# Nanobody mutations against an Acetobacteraceae DUF6878 protein

The site on this DUF6878 domain-containing protein from Acetobacteraceae posed a mixed chemical problem. Aromatic side chains, which favor burial, lay alongside acidic residues and glycine-rich loops, whose polar groups need partners when water is displaced. A nanobody (VHH) had to accommodate both. All structures and binding outcomes described here were computational predictions, and none was measured.

Target sequence: MTNPGNTPEQADTFTAFSEHYEAYRKRQQELGAVNRKALFDRLDAAGIETVVVTFDGCGDSGQIEDMAVTPETDNTVLENCMPYISVDWQCATSKADDCSVKDVIENVCYDLLSEAHGGWENNDGAYGEFTFDVAGRSIALEYNERYTAVENYGHEWTEEGHYGA

Starting nanobody: EVQLVESGGGLVQAGGSLRLSCVASGIKSFSYFMAWYRQPPGNERDWVATIEIPRIHYADSVKGRFTVSRDNAKNTLYLQMNSLEPEDTATYYCWDVERDIWGQGTLVTVSS

The predicted pose of the binder on its target:
Amino acid sequence: MTNPGNTPEQADTFTAFSEHYEAYRKRQQELGAVNRKALFDRLDAAGIETVVVTFDGCGDSGQIEDMAVTPETDNTVLENCMPYISVDWQCATSKADDCSVKDVIENVCYDLLSEAHGGWENNDGAYGEFTFDVAGRSIALEYNERYTAVENYGHEWTEEGHYGA
Amino acid sequence: EVQLVESGGGLVQAGGSLRLSCVASGIKSFSYFMAWYRQPPGNERDWVATIEIPRIHYADSVKGRFTVSRDNAKNTLYLQMNSLEPEDTATYYCWDVERDIWGQGTLVTVSS
């Protein structure tokens, strides 16, 4: 059966774009390990033990709400530059840019959110936090999904009053 | 019955502006990964922008002139096109990358 909006030739064209996305995603995931290692190396060198990043995806766009570093340091650690390797969508090739440590942390969080919970930023959204354990070289995600629920209650009164009171 | 419908295309003089809309139906919201593409007459579809929320990236040829935005309440993705050039003449498509769904396109013609 064919898709109502597609011909066989259009289906082949759509396959090529779908394959491009799959290549992009695979490359992005491969670079994730590289970027996480580089980030942990940098945080360790700076004497940082923990980074806690909070996020809230409510509304039209999600965003990082807060970032806290332990032990407390001056903000120059987060402003220092480090390399970050991203994937160029056009060519699906990697490129390295200098980014602030803060920007790298944020990009890592967005990448992990997309991998674990695509759509975190939609309507009801989600919120939570990432905890970077520098010594353990691990990132834990606490993810809380909002949803709308309806609970139905019934009550009845007669002219004399409420039943079963 | 998920559908994407582009609108807002038309004829405009060089230097002008247009705002394209992509409205989704049959779904609660767009995927987190959306794209705008365009197909100039007689050519293949070219990338315009990717929206990997919250990160937005643009092709070099449109940087500074085109802006993507989103209205969640209307389930609509926008492409604001300013300082239009004849080379921008194309049929513009939105693509829900994760769902692999394309709109039917809206034609933009930029005359000199």

Numbering runs sequentially along each chain, without an antibody scheme. Target residues are labelled as such, and all others belong to the nanobody.

In the starting model, framework residues, CDR3 and Phe33 of CDR1 covered target Phe14, Phe17, Tyr21 and Trp89. CDR2 met the helix bearing target Tyr110 and Asp111, while CDR1 reached the loop around target Asn122. Each trial was made from, and compared with, the best design so far, called the working design.

## Trial 1: p.Lys28Thr + p.Phe30Leu + p.Ile53Phe

This combination was predicted to be neutral. In CDR1, Thr28 only grazed the target, as lysine had, while the backbone of Leu30 hydrogen-bonded to target Asn122. In CDR2, Phe53 kept isoleucine's contact with target Glu121 and extended to target Ser61 and Gly62. Arg55 lost its hydrogen bond to target Asn107, possibly offsetting these gains.

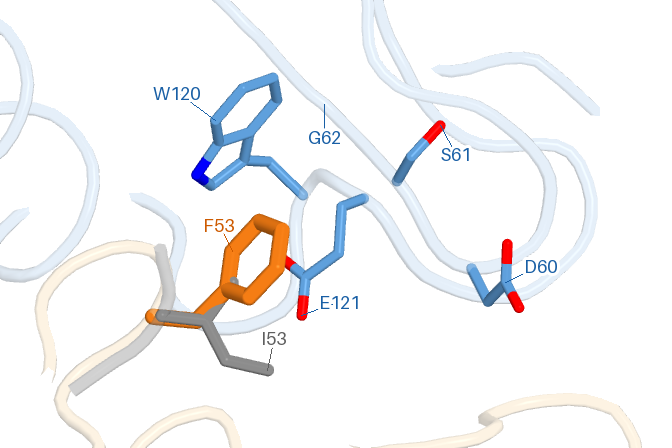
p.Ile53Phe near target Ser61, Gly62 and Glu121, with the old side chain gray, the new one orange and target residues blue. Here and below, any dashes link polar atoms that lie close in one sampled model; some don't hold up in repeat predictions, and the text doesn't count them.

## Trial 2: p.Tyr32Asp + p.Pro54Asp + p.Arg55Phe

Computed binding went down sharply, and no reliable pose emerged. Tyr32 had rested against target Ser114 and Pro54 against target Tyr110. Arg55 had bonded to target Asn107 and formed a salt bridge with target Asp111. Removing that cation while adding carboxylates plausibly suited the acidic surface poorly.

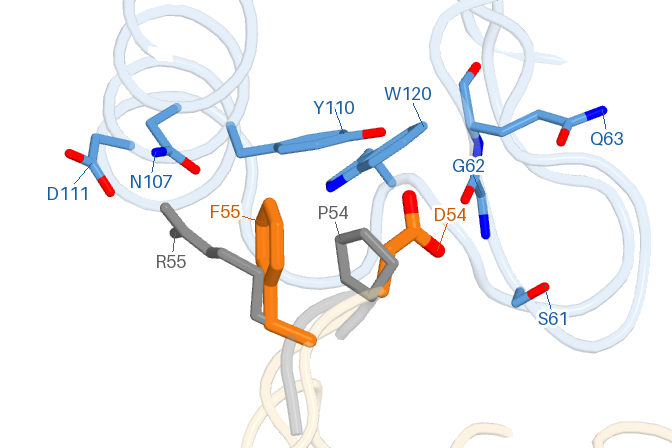
p.Arg55Phe and p.Pro54Asp, laid onto the earlier pose, near target Asn107, Tyr110 and Asp111.

## Trial 3: p.Pro54Asp + p.Glu98Gly

The variant scored level with the working design. Asp54 retained proline's packing against target Tyr110 and added a hydrogen bond to it. Position 98 in CDR3 made only glancing contacts before and after. The pose shifted, bringing Phe33 and Thr50 onto target Phe17 but separating Ser29 from target Asn122, an apparently even exchange.

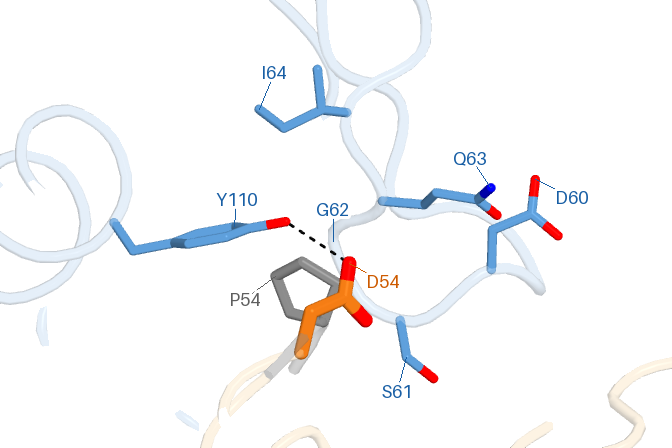
p.Pro54Asp beside target Tyr110 and the loop around target Ser61.

## Trial 4: p.Arg55Met + p.Val97Tyr

The pair was predicted to be strongly deleterious, leaving the pose uncertain. Methionine has much of arginine's length but cannot form its salt bridge with target Asp111. In CDR3, tyrosine may have been too large for the space Val97 filled against target Tyr21. Either change could have been responsible.

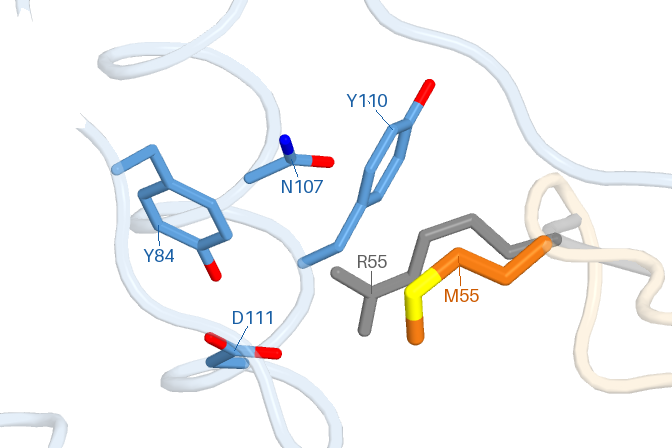
p.Arg55Met, laid onto the earlier pose, near target Asn107, Tyr110 and Asp111.

## Trial 5: p.Pro54Arg + p.Arg55Pro

This swap scored far below the working design and could not be placed reliably. It preserved net charge but moved arginine from the position that reached target Asp111 to the one facing target Tyr110. The placement of the charge may have mattered, although the relocated proline could also have distorted CDR2.

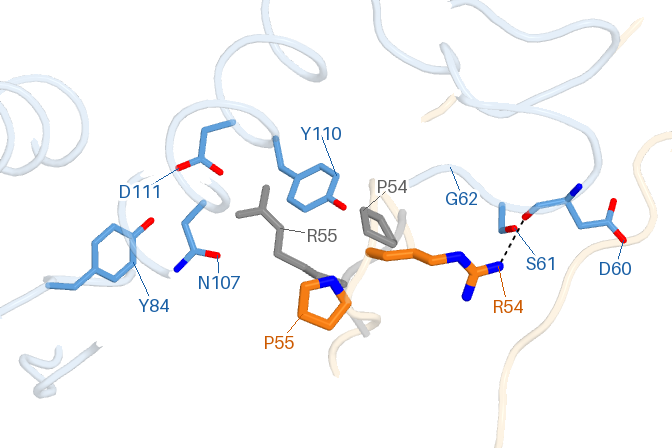
p.Pro54Arg and p.Arg55Pro near target Asn107, Tyr110 and Asp111.

## Trial 6: p.Phe30Leu + p.Ile53Phe + p.Asp100Asn

Computed binding was essentially unchanged. Leu30 again made a backbone hydrogen bond to target Asn122, and Phe53 lay against target Gly62, Trp120 and Glu121. In CDR3, Asn100 kept aspartate's hydrogen bond to target Ser18 and added packing against target Phe14, suggesting that the bond needed no charge.

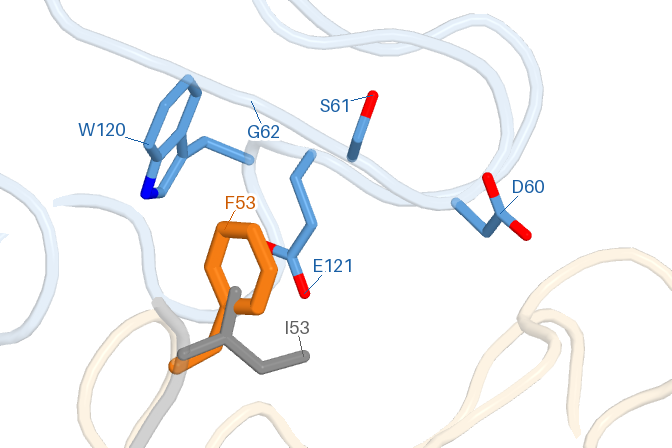
p.Ile53Phe near target Gly62, Trp120 and Glu121.

## Trial 7: p.Phe33Tyr + p.Asp100Gly

These mutations sent computed binding steeply down, with no dependable pose. Phe33 had nestled among target Tyr21, Tyr24 and Trp89, where an added hydroxyl might be crowded or lack a partner. Glycine also removed the side chain that had bonded to target Ser18, so the cause remained ambiguous.

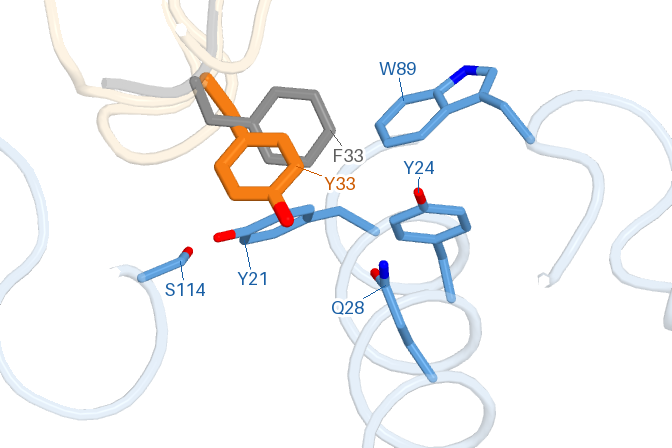
p.Phe33Tyr among target Tyr21, Tyr24 and Trp89.

## Trial 8: p.Lys28Tyr + p.Val97Met

The variant scored far below the working design, and its placement was unresolved. Lys28 had only brushed target Asn123 and Asp124, whereas Val97 had packed against target Tyr21. Together with trial 4, this hinted that position 97 had little room for longer side chains, though neither trial changed it alone.

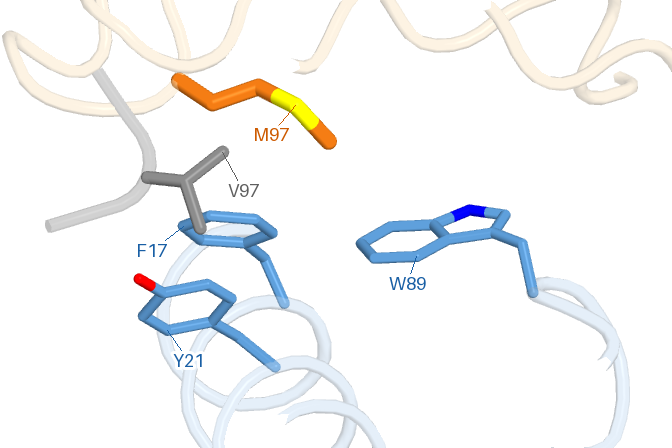
p.Val97Met near target Phe17, Tyr21 and Trp89.

## Trial 9: p.Tyr32His + p.Pro54Tyr

The predicted effect was neutral. In a shifted pose, His32 traded tyrosine's packing on target Ser114 for contacts with target Trp120 and Glu121 and a hydrogen bond to the target Gly119 backbone. Tyr54 covered target Ser61 and Gly62 as well as target Tyr110. Ser29 and Arg55 lost their hydrogen bonds to target Asn122 and Asn107, respectively, perhaps cancelling the gains. No mutation had yet been retained.

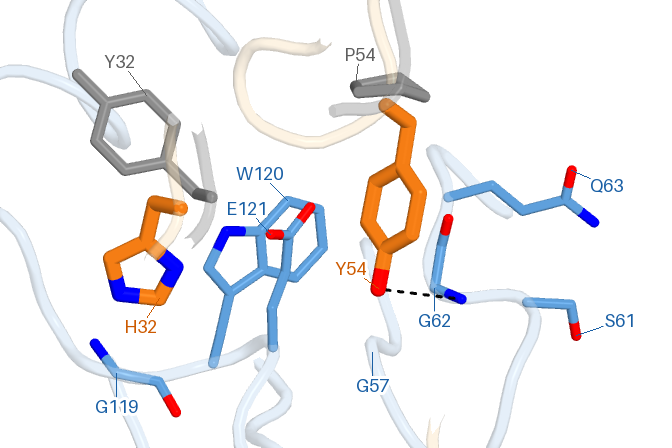
p.Tyr32His and p.Pro54Tyr near target Ser61, Gly62, Gly119, Trp120 and Glu121.

## Trial 10: p.Lys28Ser + p.Ile53Phe + p.Pro54Asp

Computed binding went up substantially, and this variant became the working design. Where lysine had barely reached, the short Ser28 hydrogen-bonded to target Asp124 and the target Asn123 backbone. Position 53 left target Glu121, and its new ring settled on target Tyr110 and Leu113, a more hydrophobic resting place. Asp54 packed against and hydrogen-bonded to target Tyr110.

The pose shifted too: Ser29 moved from target Asn122 to the target Asn123 backbone, Glu98 bonded to the target Gly119 backbone, and Asp71 escaped the like charge of target Asp60. Phe53 and Asp54 had each appeared in neutral variants, so the gain may have come from Ser28 or from the combination.

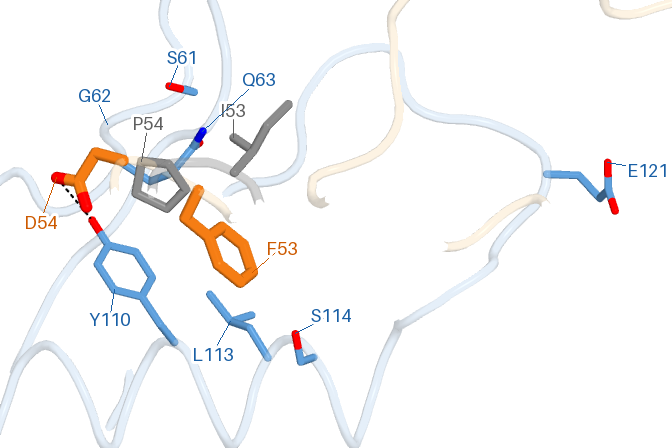
p.Ile53Phe and p.Pro54Asp near target Tyr110, Leu113 and Ser114.

## Trial 11: p.Phe53Pro + p.Ile101Val

This pair scored far below the new working design and adopted a different pose. Pro53 gave up the ring's packing on target Tyr110 and Leu113 and merely skimmed the loop around target Gly119. Ile101 in CDR3 had made no steady contact and valine made little, so the lost ring was the likelier cause.

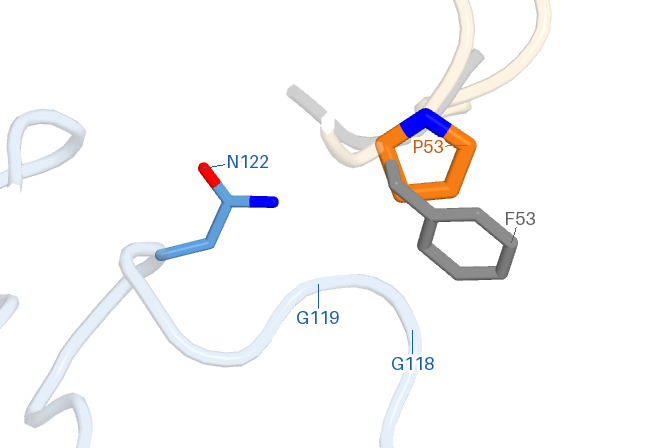
p.Phe53Pro near target Gly118, Gly119 and Asn122, with the old binder laid onto the new pose.

## Trial 12: p.Tyr32Leu + p.Phe53Trp + p.Glu98Thr

The set was predicted to be deleterious. Trp53 kept target Tyr110 and Leu113, reached target Phe55 and Gly62, and hydrogen-bonded to target Ser114. Position 32 remained marginal. Thr98 bonded to the target Gly118 backbone instead of target Gly119 and lost glutamate's packing on target Tyr21. That loss may have contributed, but the contacts did not clearly explain the decline.

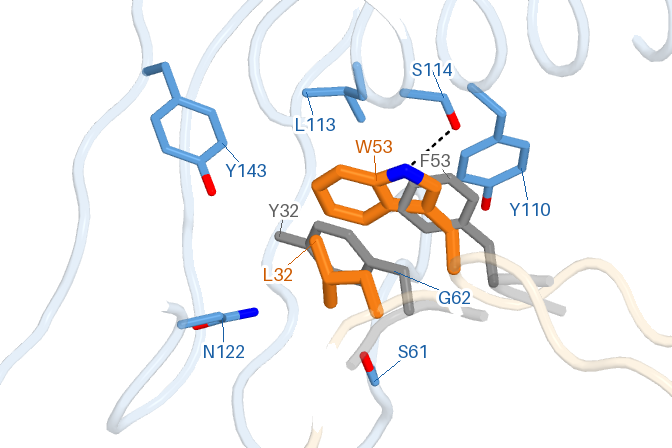
p.Phe53Trp and p.Tyr32Leu near target Tyr110, Leu113, Ser114 and Asn122.

## Trial 13: p.Phe30Trp + p.Glu52Leu

Computed binding went down heavily, without a credible pose. Glu52 in CDR2 had hydrogen-bonded to target Tyr24, Gln28 and Ser114, which leucine's side chain cannot do. Phe30 had scarcely met target Asn123, although the bulkier tryptophan could have disturbed CDR1 itself.

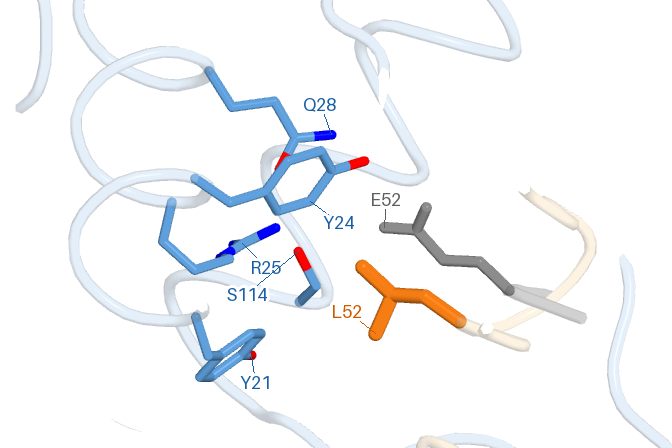
p.Glu52Leu near target Tyr24, Gln28 and Ser114.

## Trial 14: p.Asp54Ala + p.Glu98Lys + p.Asp100Asn

These changes were predicted to be strongly deleterious. The pose shifted, and Ala54 left target Tyr110 for target Asp103 and Asn107. Lys98 still touched target Tyr21 but lost the bond to target Gly119, while Asn100 exchanged target Ser18 for packing on target Phe14 and Phe17. Ser28 and Ser29 also let go of target Asp124 and Asn123, and new CDR1 contacts apparently failed to compensate.

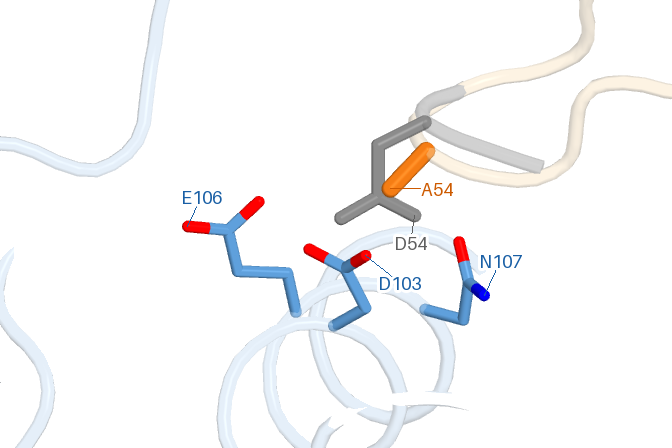
p.Asp54Ala near target Asp103, Glu106 and Asn107, with the old binder laid onto the new pose.

## Trial 15: p.Thr50Ile + p.Arg99Leu + p.Ile101Leu

The variant scored below the working design. Ile50 in CDR2 packed against target Trp89 as threonine had, and position 101 still made no steady contact. Leu99 in CDR3 pressed against target Glu121, which arginine had only grazed. Losing a cation near that acid might have been costly, but the contacts offered no clear explanation.

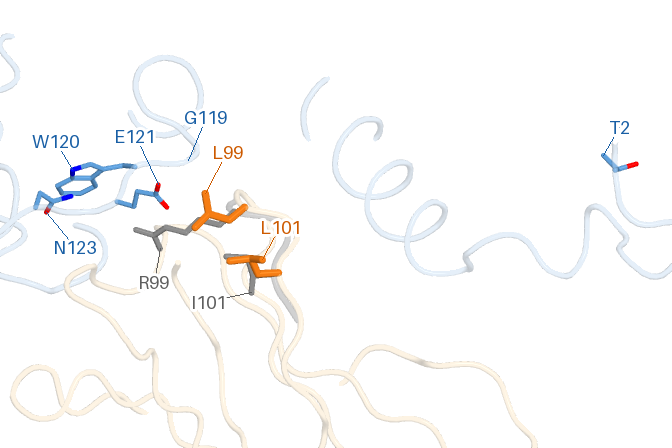
p.Arg99Leu and p.Ile101Leu, with target residues including Glu121 and Asn123.

## Trial 16: p.Tyr32Gln + p.Ile51Asn + p.Phe53Thr

A large drop in computed binding followed, along with a different pose. Thr53 lost the packing on target Tyr110 and Leu113, echoing proline in trial 11. Gln32 made no steady contact, nor did position 51 before or after, although a polar residue there could have unsettled the nanobody's own packing.

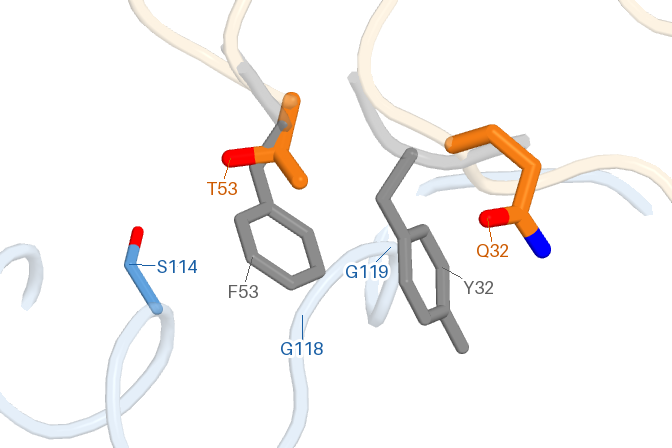
p.Phe53Thr and p.Tyr32Gln near target Ser114, Gly118 and Gly119, with the old binder laid onto the new pose.

## Trial 17: p.Asp54Ala + p.Ile56Lys + p.Glu98Gly

This combination scored far below the working design and sat differently on the target. Ala54 again moved from target Tyr110 to target Asp103 and Asn107. Position 56 stayed out of steady contact, and Gly98 lost glutamate's hold on target Tyr21, Gly118 and Gly119. Glycine had been tolerated in trial 3, when Glu98 was barely engaged, so its cost may have depended on the pose.

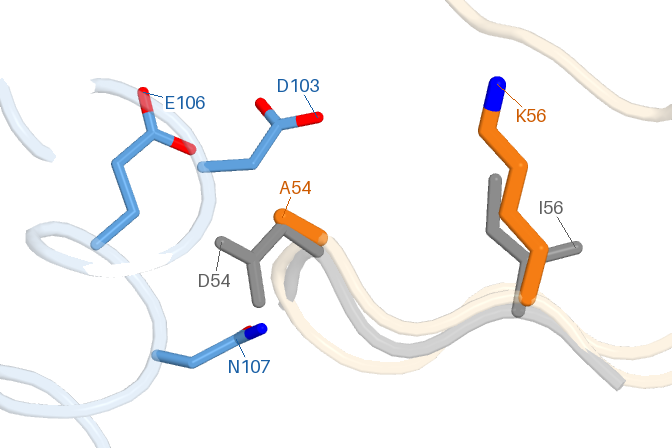
p.Asp54Ala and p.Ile56Lys, with target Asp103, Glu106 and Asn107 and the old binder laid onto the new pose.

## Trial 18: p.His57Gln + p.Asp100Asn

The pair was predicted to be beneficial and was retained. His57 in CDR2 had made no steady contact, whereas Gln57 hydrogen-bonded to the backbone of target Val87 and Trp89 and packed against target Asp88 and Trp89. A flexible amide that both donates and accepts hydrogen bonds suits exposed backbone. Asn100 preserved the bond to target Ser18. Gln57 was therefore the likelier contributor, though it was never tested alone.

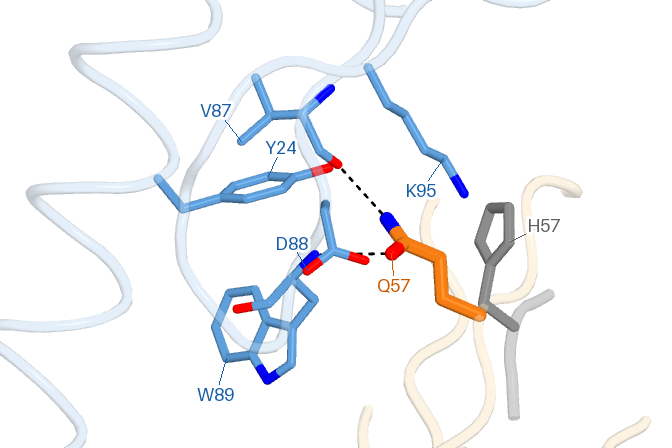
p.His57Gln beside target Val87, Asp88 and Trp89.

## Final design

The best design carried p.Lys28Ser + p.Ile53Phe + p.Pro54Asp + p.His57Gln + p.Asp100Asn. It scored far above the start, and its interface was predicted with confidence.

Final nanobody: EVQLVESGGGLVQAGGSLRLSCVASGISSFSYFMAWYRQPPGNERDWVATIEFDRIQYADSVKGRFTVSRDNAKNTLYLQMNSLEPEDTATYYCWDVERNIWGQGTLVTVSS

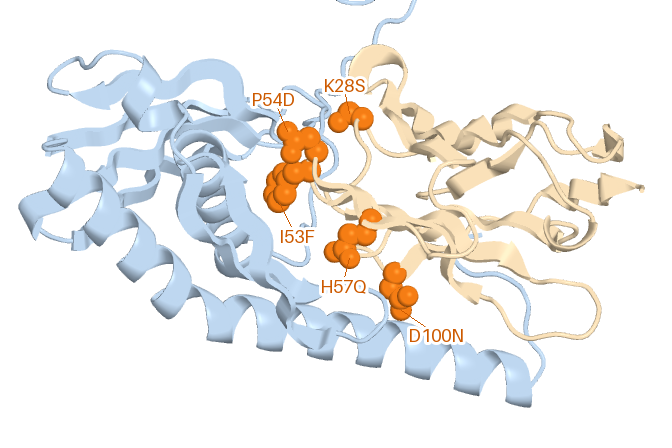
The final complex, with the target pale blue, the nanobody pale orange and side chains that differ from the start as orange spheres.

## What the predictions favored

The predictions favored a largely aromatic core. Phe33, Tyr37, Trp47, Trp95 and Trp102, supported by Arg45, Thr50 and a compact Val97, covered target Phe14, Phe17, Tyr21, Tyr24 and Trp89. Phe53 added a ring against target Tyr110 and Leu113.

Around this core, they favored well-placed polar groups: Arg55 for target Asp111 and Asn107, Glu52 for target Tyr24 and Gln28, and Glu98 for target Tyr21 and Gly119. Small hydroxyl side chains at 28 and 29 suited target Asn123 and Asp124, while amides at 57 and 100 suited the backbone near target Trp89 and the side chain of target Ser18. Asp54 packed against target Tyr110, but in the final model it lacked its earlier hydrogen bond and lay near the like charge of target Glu106.

Variants that removed Arg55 or Glu52, enlarged Phe33 or Val97, shrank Phe53, or replaced both Asp54 and Glu98 all had much weaker predicted binding. Because mutations always came in groups, these were changes to be wary of rather than individually proven causes.